# Mutating a minibinder against a peptidase C39-like domain

The target was a peptidase C39-like domain-containing protein from Lactobacillus selangorensis.

Target sequence: MTPIDQRAYKLTDGYEAACALAALHYQGILLNTTLDQFITTMPIAADHDPHHGFSGNLFAETPDACATILPKPLVEWLRRYTDDVVNLSGKTPLQLQAALVKATPIIIWAPLKFNWPEFRRYDWGIGIVNFHTVLLDGYAPEEGYHIVDPSNGTTYWISSEKFENSYNLRKYAVGIQA

The starting design was a helical minibinder of 63 residues: MTFEDVVKGSSPDAQKLMLKALAVSKNGKSTDDEKWEAFADIFVNFPYSEKVLYVINREVILK

Structure prediction before any mutation:
């Protein structure tokens, strides 16, 4: 699928919204909505807890906040636009592969570029500092997982081992079904 | 390398956190958040290699 490049909108921390909008567009939803229009409805966590909404600043670095929105509030937001949002969190990699066979793009959380996680204690709990979101839109046994990355507007294959090691840290996943 | 190997090679304070994380993981009443907090607490406090992280994750979270 075609990525939404968050850099074209000068977003520093809009990964989740870019992934979500690209997945909605893939399903034929909000086709005339741009990323800058879409983020205006994103729930913001006033308490800086990403379990309650977006924590941090979409347009600037916030070194004291874990700048993300987690699956539950993301699902609640996206359900304003479609009933076909599914929380896949906790699913095994094999179960994610089954969803991909059904043409379900999946937003997943992992350390940036699937690198080593950096851990930090926040007021709400322990988070991953370098947490990032990408879309998962394909699987092939010999290639691994096909990634759609909004941070630079690119797509690439990642090996099963590298993807699964990172995903299995938190098993956070949200799908938009056909 | 096994989880037992990692524990034996760790400081007493790190061993306590690893064994706590294992106990939380095996408690049928533990939530996913409680399991995560116990696992991640090891790595907030102690530096380990990526390989060791995945050995511990497999034992504590994935089992």
């Amino acid at each position: 699928m075609t990525p939404i490049d968050q850099r074209a909108y000068k977003l520093t921390d809009g990964y989740e919204a870019a992934c979500a909008l690209a997945a909605l567009h893939y399903q034929g939803i909000l086709l005339n909505t741009t990323l800058d229009q879409f983020i205006t409805t994103m729930p913001i966590a006033a308490d800086h807890d990403p379990h309650h909404g977006f924590s941090g600043n979409l347009f600037a670095e916030t070194p004291d906040a874990c700048a993300t929105i987690l699956p539950k509030p993301l699902v609640e937001w996206l359900r304003r636009y479609t009933d076909d949002v599914v929380n896949l969190s906790g699913k095994t990699p094999l179960q994610l592969q089954a969803a991909l066979v059904k043409a379900t793009p999946i937003i997943i959380w992992a350390p940036l570029k699937f690198n080593w996680p950096e851990f930090r204690r926040y007021d709400w709990g322990i988070g991953i500092v370098n947490f990032h979101t990408v879309l998962l839109d394909g699987y092939a046994p010999e290639e691994g997982y096909h990634i759609v990355d909004p941070s630079n507007g690119t797509t690439y294959w990642i090996s099963s081992e590298k993807f699964e090691n990172s995903y299995n840290l938190r098993k956070y996943a949200v799908g938009i079904q056909a | 390398m096994t989880f037992e190997d990692v524990v034996k090679g760790s400081s007493p304070d790190a061993q306590k956190l690893m064994l706590k994380a294992l106990a939380v993981s095996k408690n049928g009443k533990s939530t996913d958040d409680e399991k995560w907090e116990a696992f991640a607490d090891i790595f907030v406090n102690f530096p380990y290699s990526e390989k060791v992280l995945y050995v511990i994750n497999r034992e504590v979270i994935l089992k």

The site combined the target's aromatic W116 and F119, aliphatic I126, I128 and L169, and charged R121 and R170. The binder faced it with helices 3 and 4. All structures and effects here came from computation, not measurement. Each design was compared with the baseline, the best binder up to that point, and mutations always refer to the binder.

## E37T/F39M/E50N

With E37T/F39M/E50N applied, contact with the target was expected to weaken. In helix 3, threonine gave up E37's salt bridge to target R121 and only grazed I126. Methionine kept little of F39's packing against target F119 and L169, while N50 in helix 4 still met W116. Thinner coverage of the hydrophobic surface was a plausible cause.

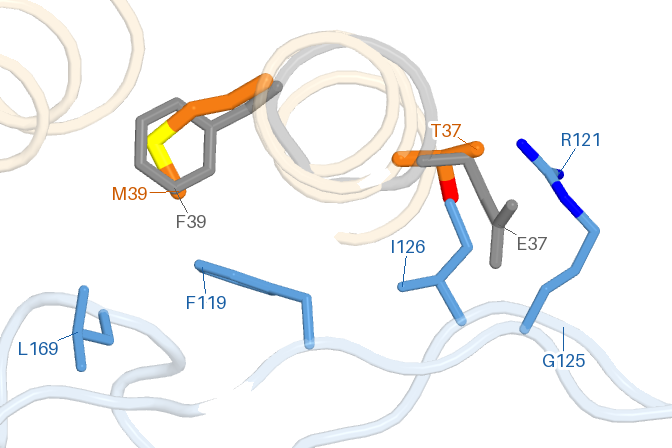
E37T and F39M near target F119, R121, I126 and L169, with old side chains gray, new ones orange and target residues blue. Each close-up shows one of several predicted models, with close polar atoms joined by dashes; a bond that most other predictions lack is treated as absent in the text.

## E37F/A40I/N57H

The binder with E37F/A40I/N57H was predicted to fall far short of the baseline. It could not be placed reliably on the target. A40 had lain against target F119 and I126, where branched isoleucine may not have fitted, although the changes at 37 and 57 could also have contributed.

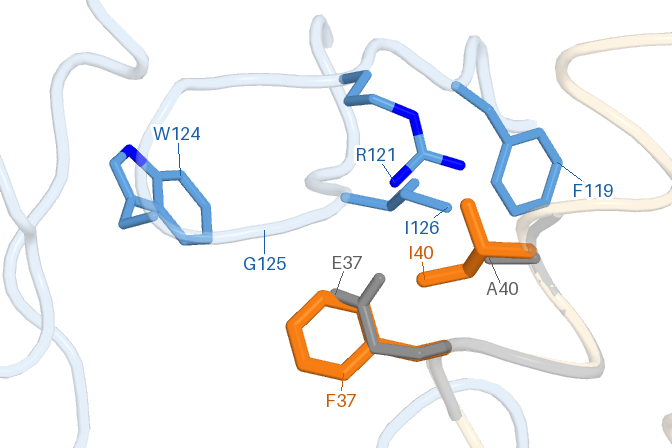
E37F and A40I, laid onto the baseline pose, near target F119, R121 and I126.

## A40E/E50P/L53F

The A40E/E50P/L53F variant's modelled grip was much looser than before, and its position was uncertain. Glutamate brought charge to a hydrophobic contact, proline may have disturbed helix 4, and phenylalanine added bulk where L53 had met target W116, P117 and F119.

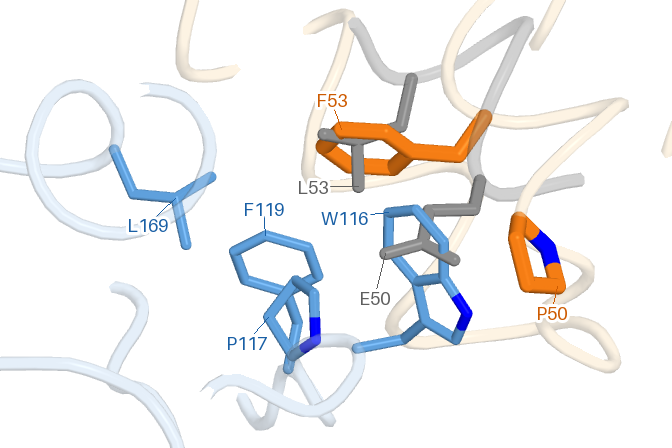
L53F and E50P near target W116, P117 and F119.

## W36Y/A40Y/V44Y

W36Y/A40Y/V44Y gave a far worse predicted binder, with no dependable binding mode. All three original residues lay along one face of helix 3, against target F119. Tyrosines replacing the small A40 and V44 may have held the helix away from it.

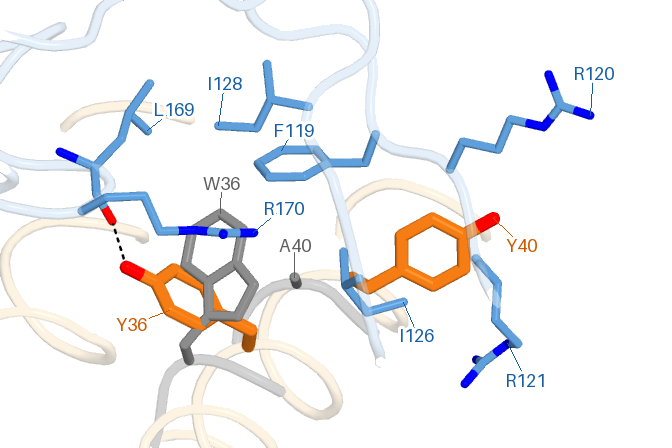
W36Y and A40Y near target F119, I126, I128 and R170.

## F43V/E50M/N57W

The F43V/E50M/N57W variant showed sharply reduced computed binding and no trustworthy placement. Valine removed the ring that had rested on target F119, methionine replaced the glutamate beside W116, and tryptophan greatly enlarged a residue that had only brushed N168 and L169. Their effects could not be separated.

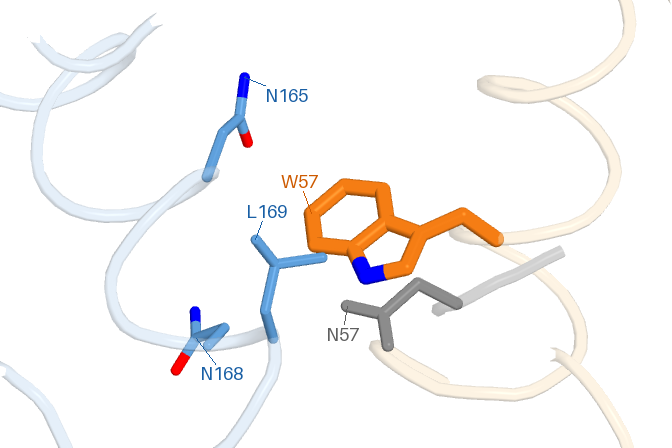
N57W near target N165, N168 and L169.

## E37Y/V52T/L53G

Against the baseline, E37Y/V52T/L53G was predicted to make a better binder, and all three mutations were carried forward. Tyrosine lay against target G125 and I126. The salt bridge from 37 to R121 was evidently dispensable here, as were the hydrogen bonds from 36 and 37 to the I126 backbone.

In helix 4, T52 made no steady target contact and G53 hardly reached W116, but binder F43 and Y54 now packed against that tryptophan. Removing the leucine may have made room for them.

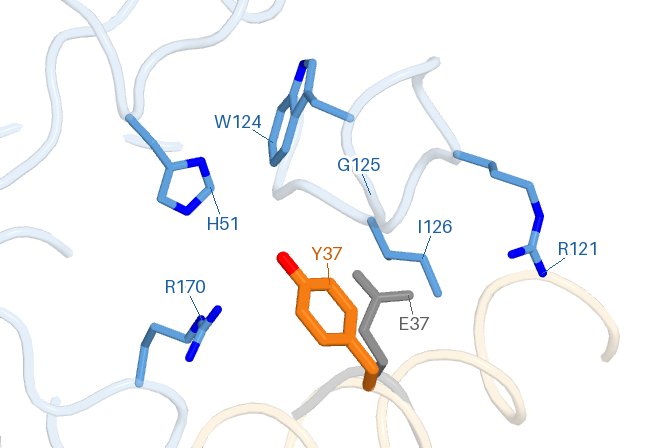
E37Y near target R121, G125 and I126.

## Y37M/V44I/E50K

With Y37M/V44I/E50K applied, binding was expected to weaken greatly. No clear arrangement emerged. Methionine removed the new ring from target G125 and I126, and lysine reversed the charge beside W116. Isoleucine may also have crowded V44's place against target F119, R120, R121 and I126.

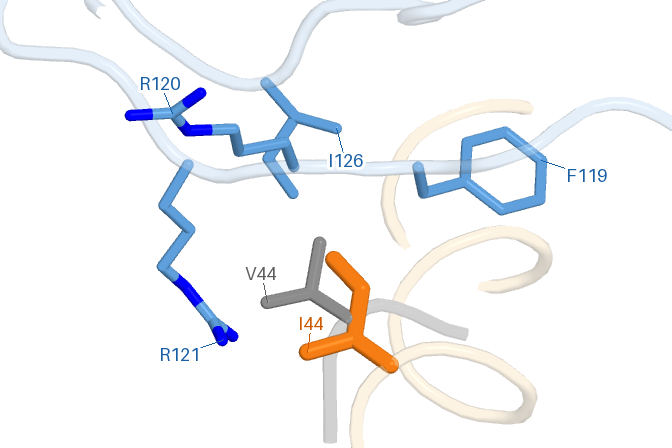
V44I near target F119, R120, R121 and I126.

## F39L/F43M/E50D

The binder with F39L/F43M/E50D underperformed the baseline badly in prediction, and its docking was unresolved. F39 had met target L169, and F43 had met W116 and F119. Their replacements stayed hydrophobic, suggesting that ring shape mattered, although shortening E50 was another possible cause.

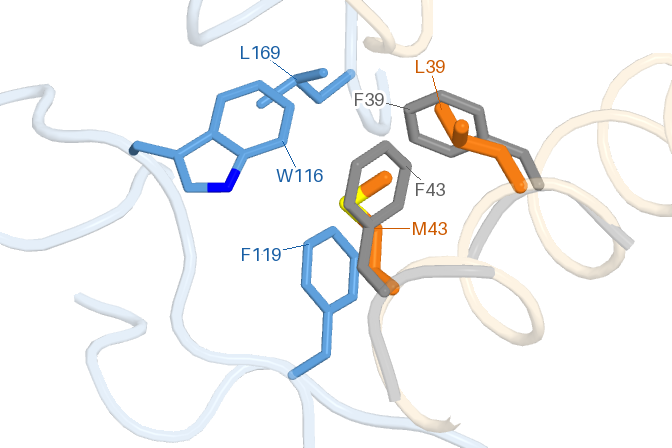
F43M and F39L, laid onto the baseline pose, near target W116, F119 and L169.

## Y37V/F39Y/A40Y

The Y37V/F39Y/A40Y variant's predicted hold was far looser, with no reliable fit. Valine offered target I126 less surface, Y39 added a hydroxyl where phenylalanine had met L169, and position 40 again grew larger. Any of these could have upset the seating of helix 3.

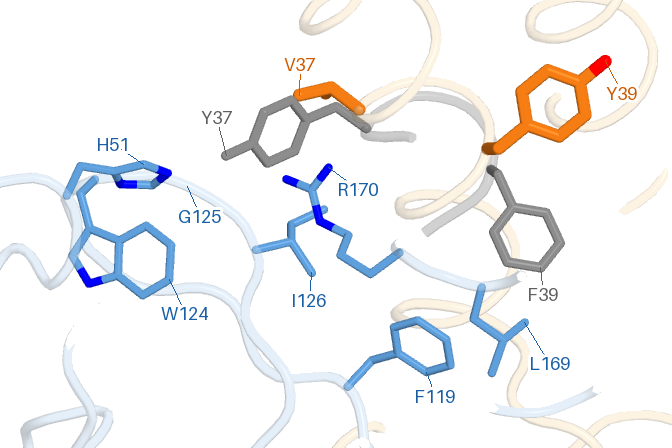
F39Y and Y37V, laid onto the baseline pose, near target F119, I126 and L169.

## Q15R/W36F/N57F

Q15R/W36F/N57F gave a far better predicted binder and became the baseline. In helix 3, F36 kept the tryptophan's packing against target F119, I128 and R170 and added I126 and L169, so the smaller ring apparently nestled better.

In helix 4, N57 had only skimmed target L169, whereas F57 packed against W116, N165 and L169. Position 15, in helix 2, had no steady target contact before or after. The two phenylalanines were therefore the likelier contributors, though neither was tested alone.

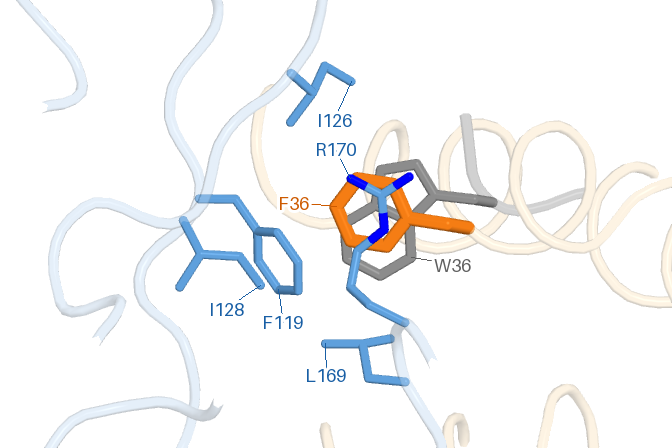
W36F near target F119, I126, I128, L169 and R170.

## Y37R/F39H/I61V

The Y37R/F39H/I61V variant showed reduced predicted binding. Arginine scarcely reached target I126. F39 had by now covered target W116, F119 and L169, but histidine only brushed the latter two. V61 remained marginal, and binder F36 lost L169. Polar side chains seemed poorly suited to this hydrophobic surface.

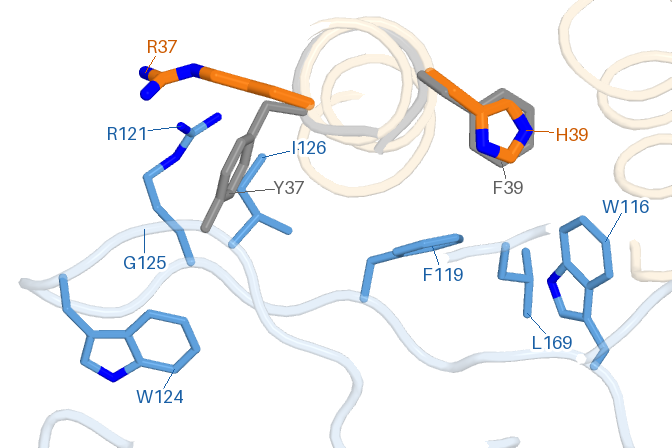
Y37R and F39H near target W116, F119, I126 and L169.

## F39H/A40E/I61L

Relative to the baseline, F39H/A40E/I61L was predicted to leave a much poorer binder. The preceding design had still docked with H39, but this one had no credible placement. Since I61 hardly met the target, suspicion fell on burying glutamate against target F119 and I126.

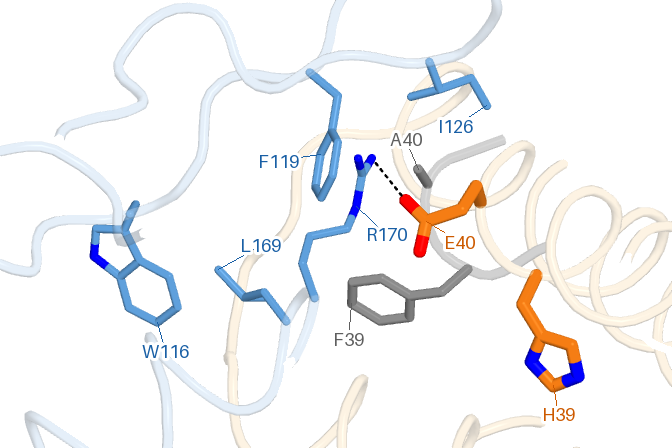
A40E and F39H near target W116, F119, I126 and L169.

## F36A/N45K/Y54G

With F36A/N45K/Y54G applied, contact was expected to weaken severely. The complex was poorly defined. The mutations removed F36's ring from the hydrophobic center and Y54's from target W116, probably leaving gaps, and put a lysine near the like-charged target R121.

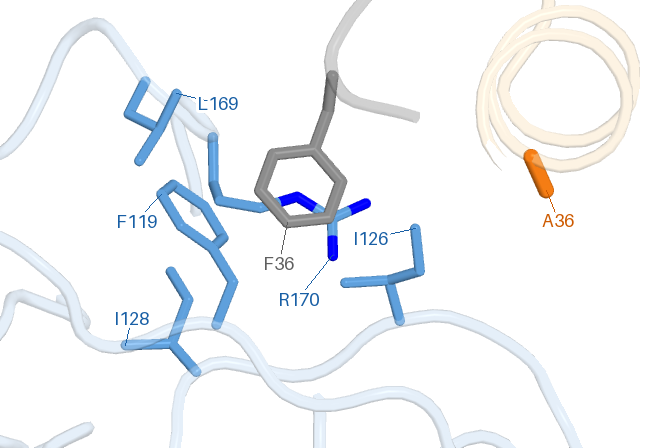
F36A, laid onto the baseline pose, near target F119, I126, I128, L169 and R170.

## D32A/I61V/L62R

The binder with D32A/I61V/L62R was predicted to trail the baseline. Alanine lost D32's faint contact with target G90 and K171. At the end of helix 4, V61 packed against target N168, while R62 traded leucine's packing there for a hydrogen bond to N165. Binder F39 also lost W116. Exposed hydrogen bonds compete with water, so the new one may have offered little compensation.

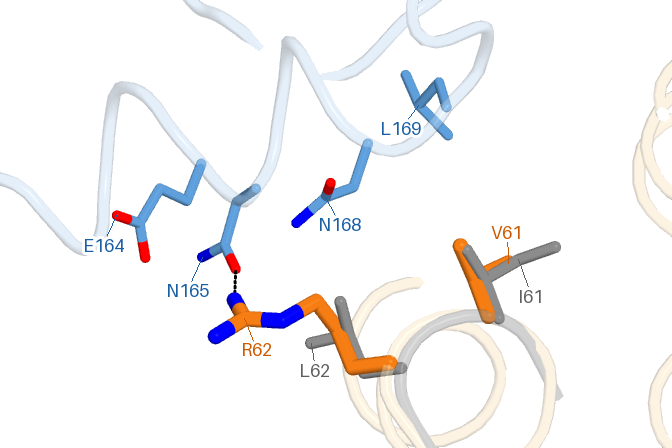
L62R and I61V near target N165, N168 and L169.

## F36H/F43Q/L62R

The F36H/F43Q/L62R variant's computed grip was far weaker, and its orientation was unclear. R62 had already appeared in a docked design, so the likelier problem was making positions 36 and 43 polar where both had covered target F119.

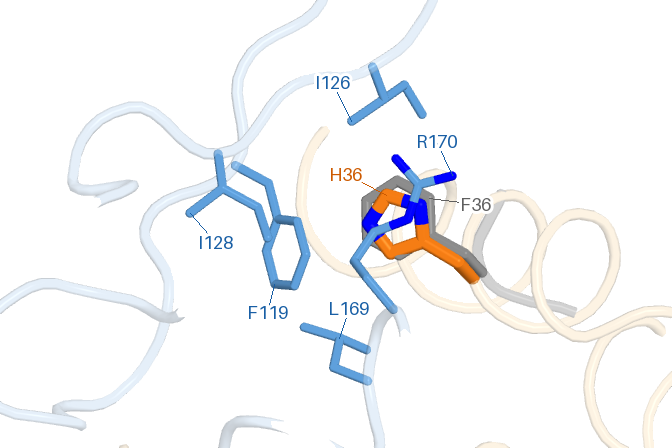
F36H, laid onto the baseline pose, near target F119, I126, I128 and L169.

## D33V/N45E/E50M

D33V/N45E/E50M gave a far worse predicted binder, although it still docked. Valine broke D33's salt bridge to target R170, E45 made no steady target contact, and M50 still lay against W116. The salt bridge was the clearest loss, but E50's charge may also have mattered.

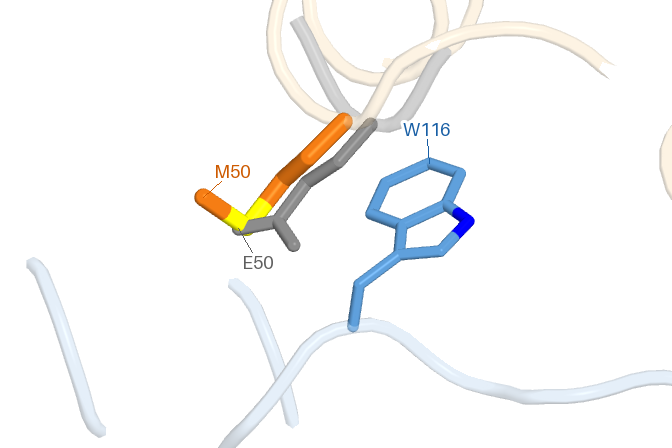
E50M beside target W116.

## F43L/E50N/F57L

The F43L/E50N/F57L variant showed weaker modelled binding. L43 kept target F119 but lost W116, N50 only grazed W116, and L57 had no steady target contact. Binder F36 and F39 also lost packing. New contacts, including a salt bridge from binder D32 to target K171, apparently could not make up for the missing rings.

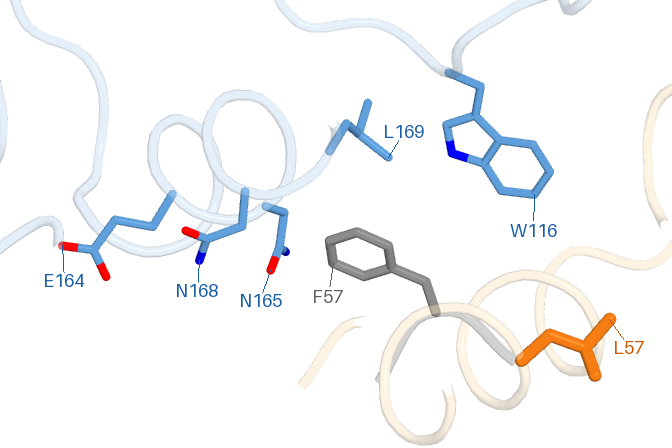
F57L near target W116, N165 and L169.

## F43Y/E50R/Y54F

Against the baseline, F43Y/E50R/Y54F was predicted to leave a much poorer binder. Yet all three positions still met target W116, Y43 retained F119, and F54 added N165. Elsewhere, binder V44 lost target R120 and D32 paired with K171. These contacts did not explain so large a drop.

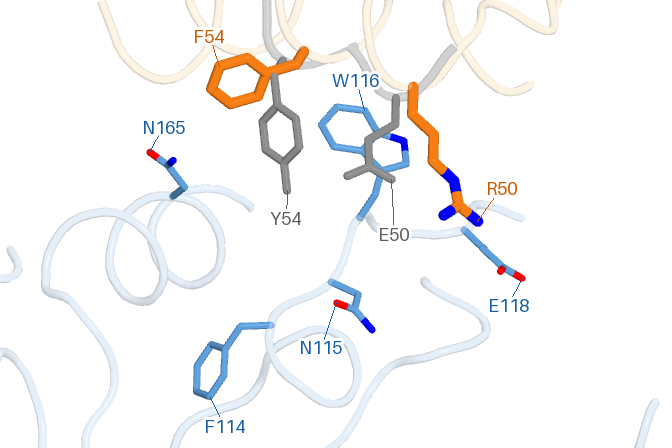
Y54F and E50R near target W116 and N165.

## The resulting design

The best design overall combined E37Y/V52T/L53G with Q15R/W36F/N57F. It was predicted to bind far better than the start, through a confidently modelled interface.

Final sequence: MTFEDVVKGSSPDARKLMLKALAVSKNGKSTDDEKFYAFADIFVNFPYSEKTGYVIFREVILK

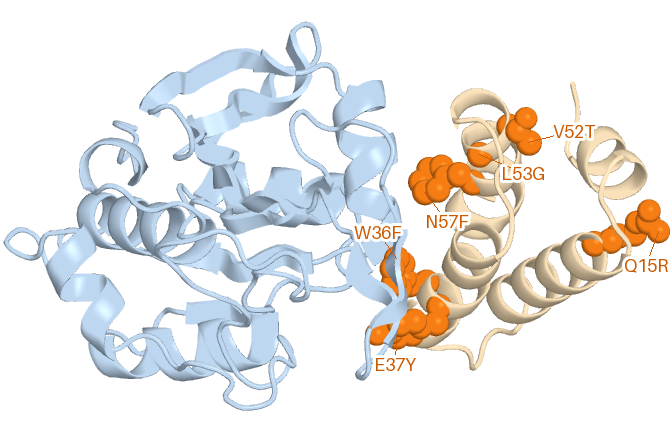
The final complex, with the target pale blue, the binder pale orange and side chains differing from the start as orange spheres.

## What this target wants from a binder

The predictions favored aromatic rings across the target's W116, F119, I126 and L169. Binder F36, F39 and F43 supplied them from helix 3, with Y37 over target G125 and I126. From helix 4, Y54 and F57 covered target W116, perhaps given room by G53. Compact A40 and V44 sat close against target F119 and I126.

At the edges, the favored binder kept D33 paired with target R170, D41 with R121, and L62 against N168. Every design that replaced binder E50 fared worse, for reasons its contact with W116 did not reveal.

The predictions argued against bulk or charge at binder position 40, and against polar or non-aromatic replacements for the central phenylalanines. Because mutations always came in groups, each preference remained an inference from combinations.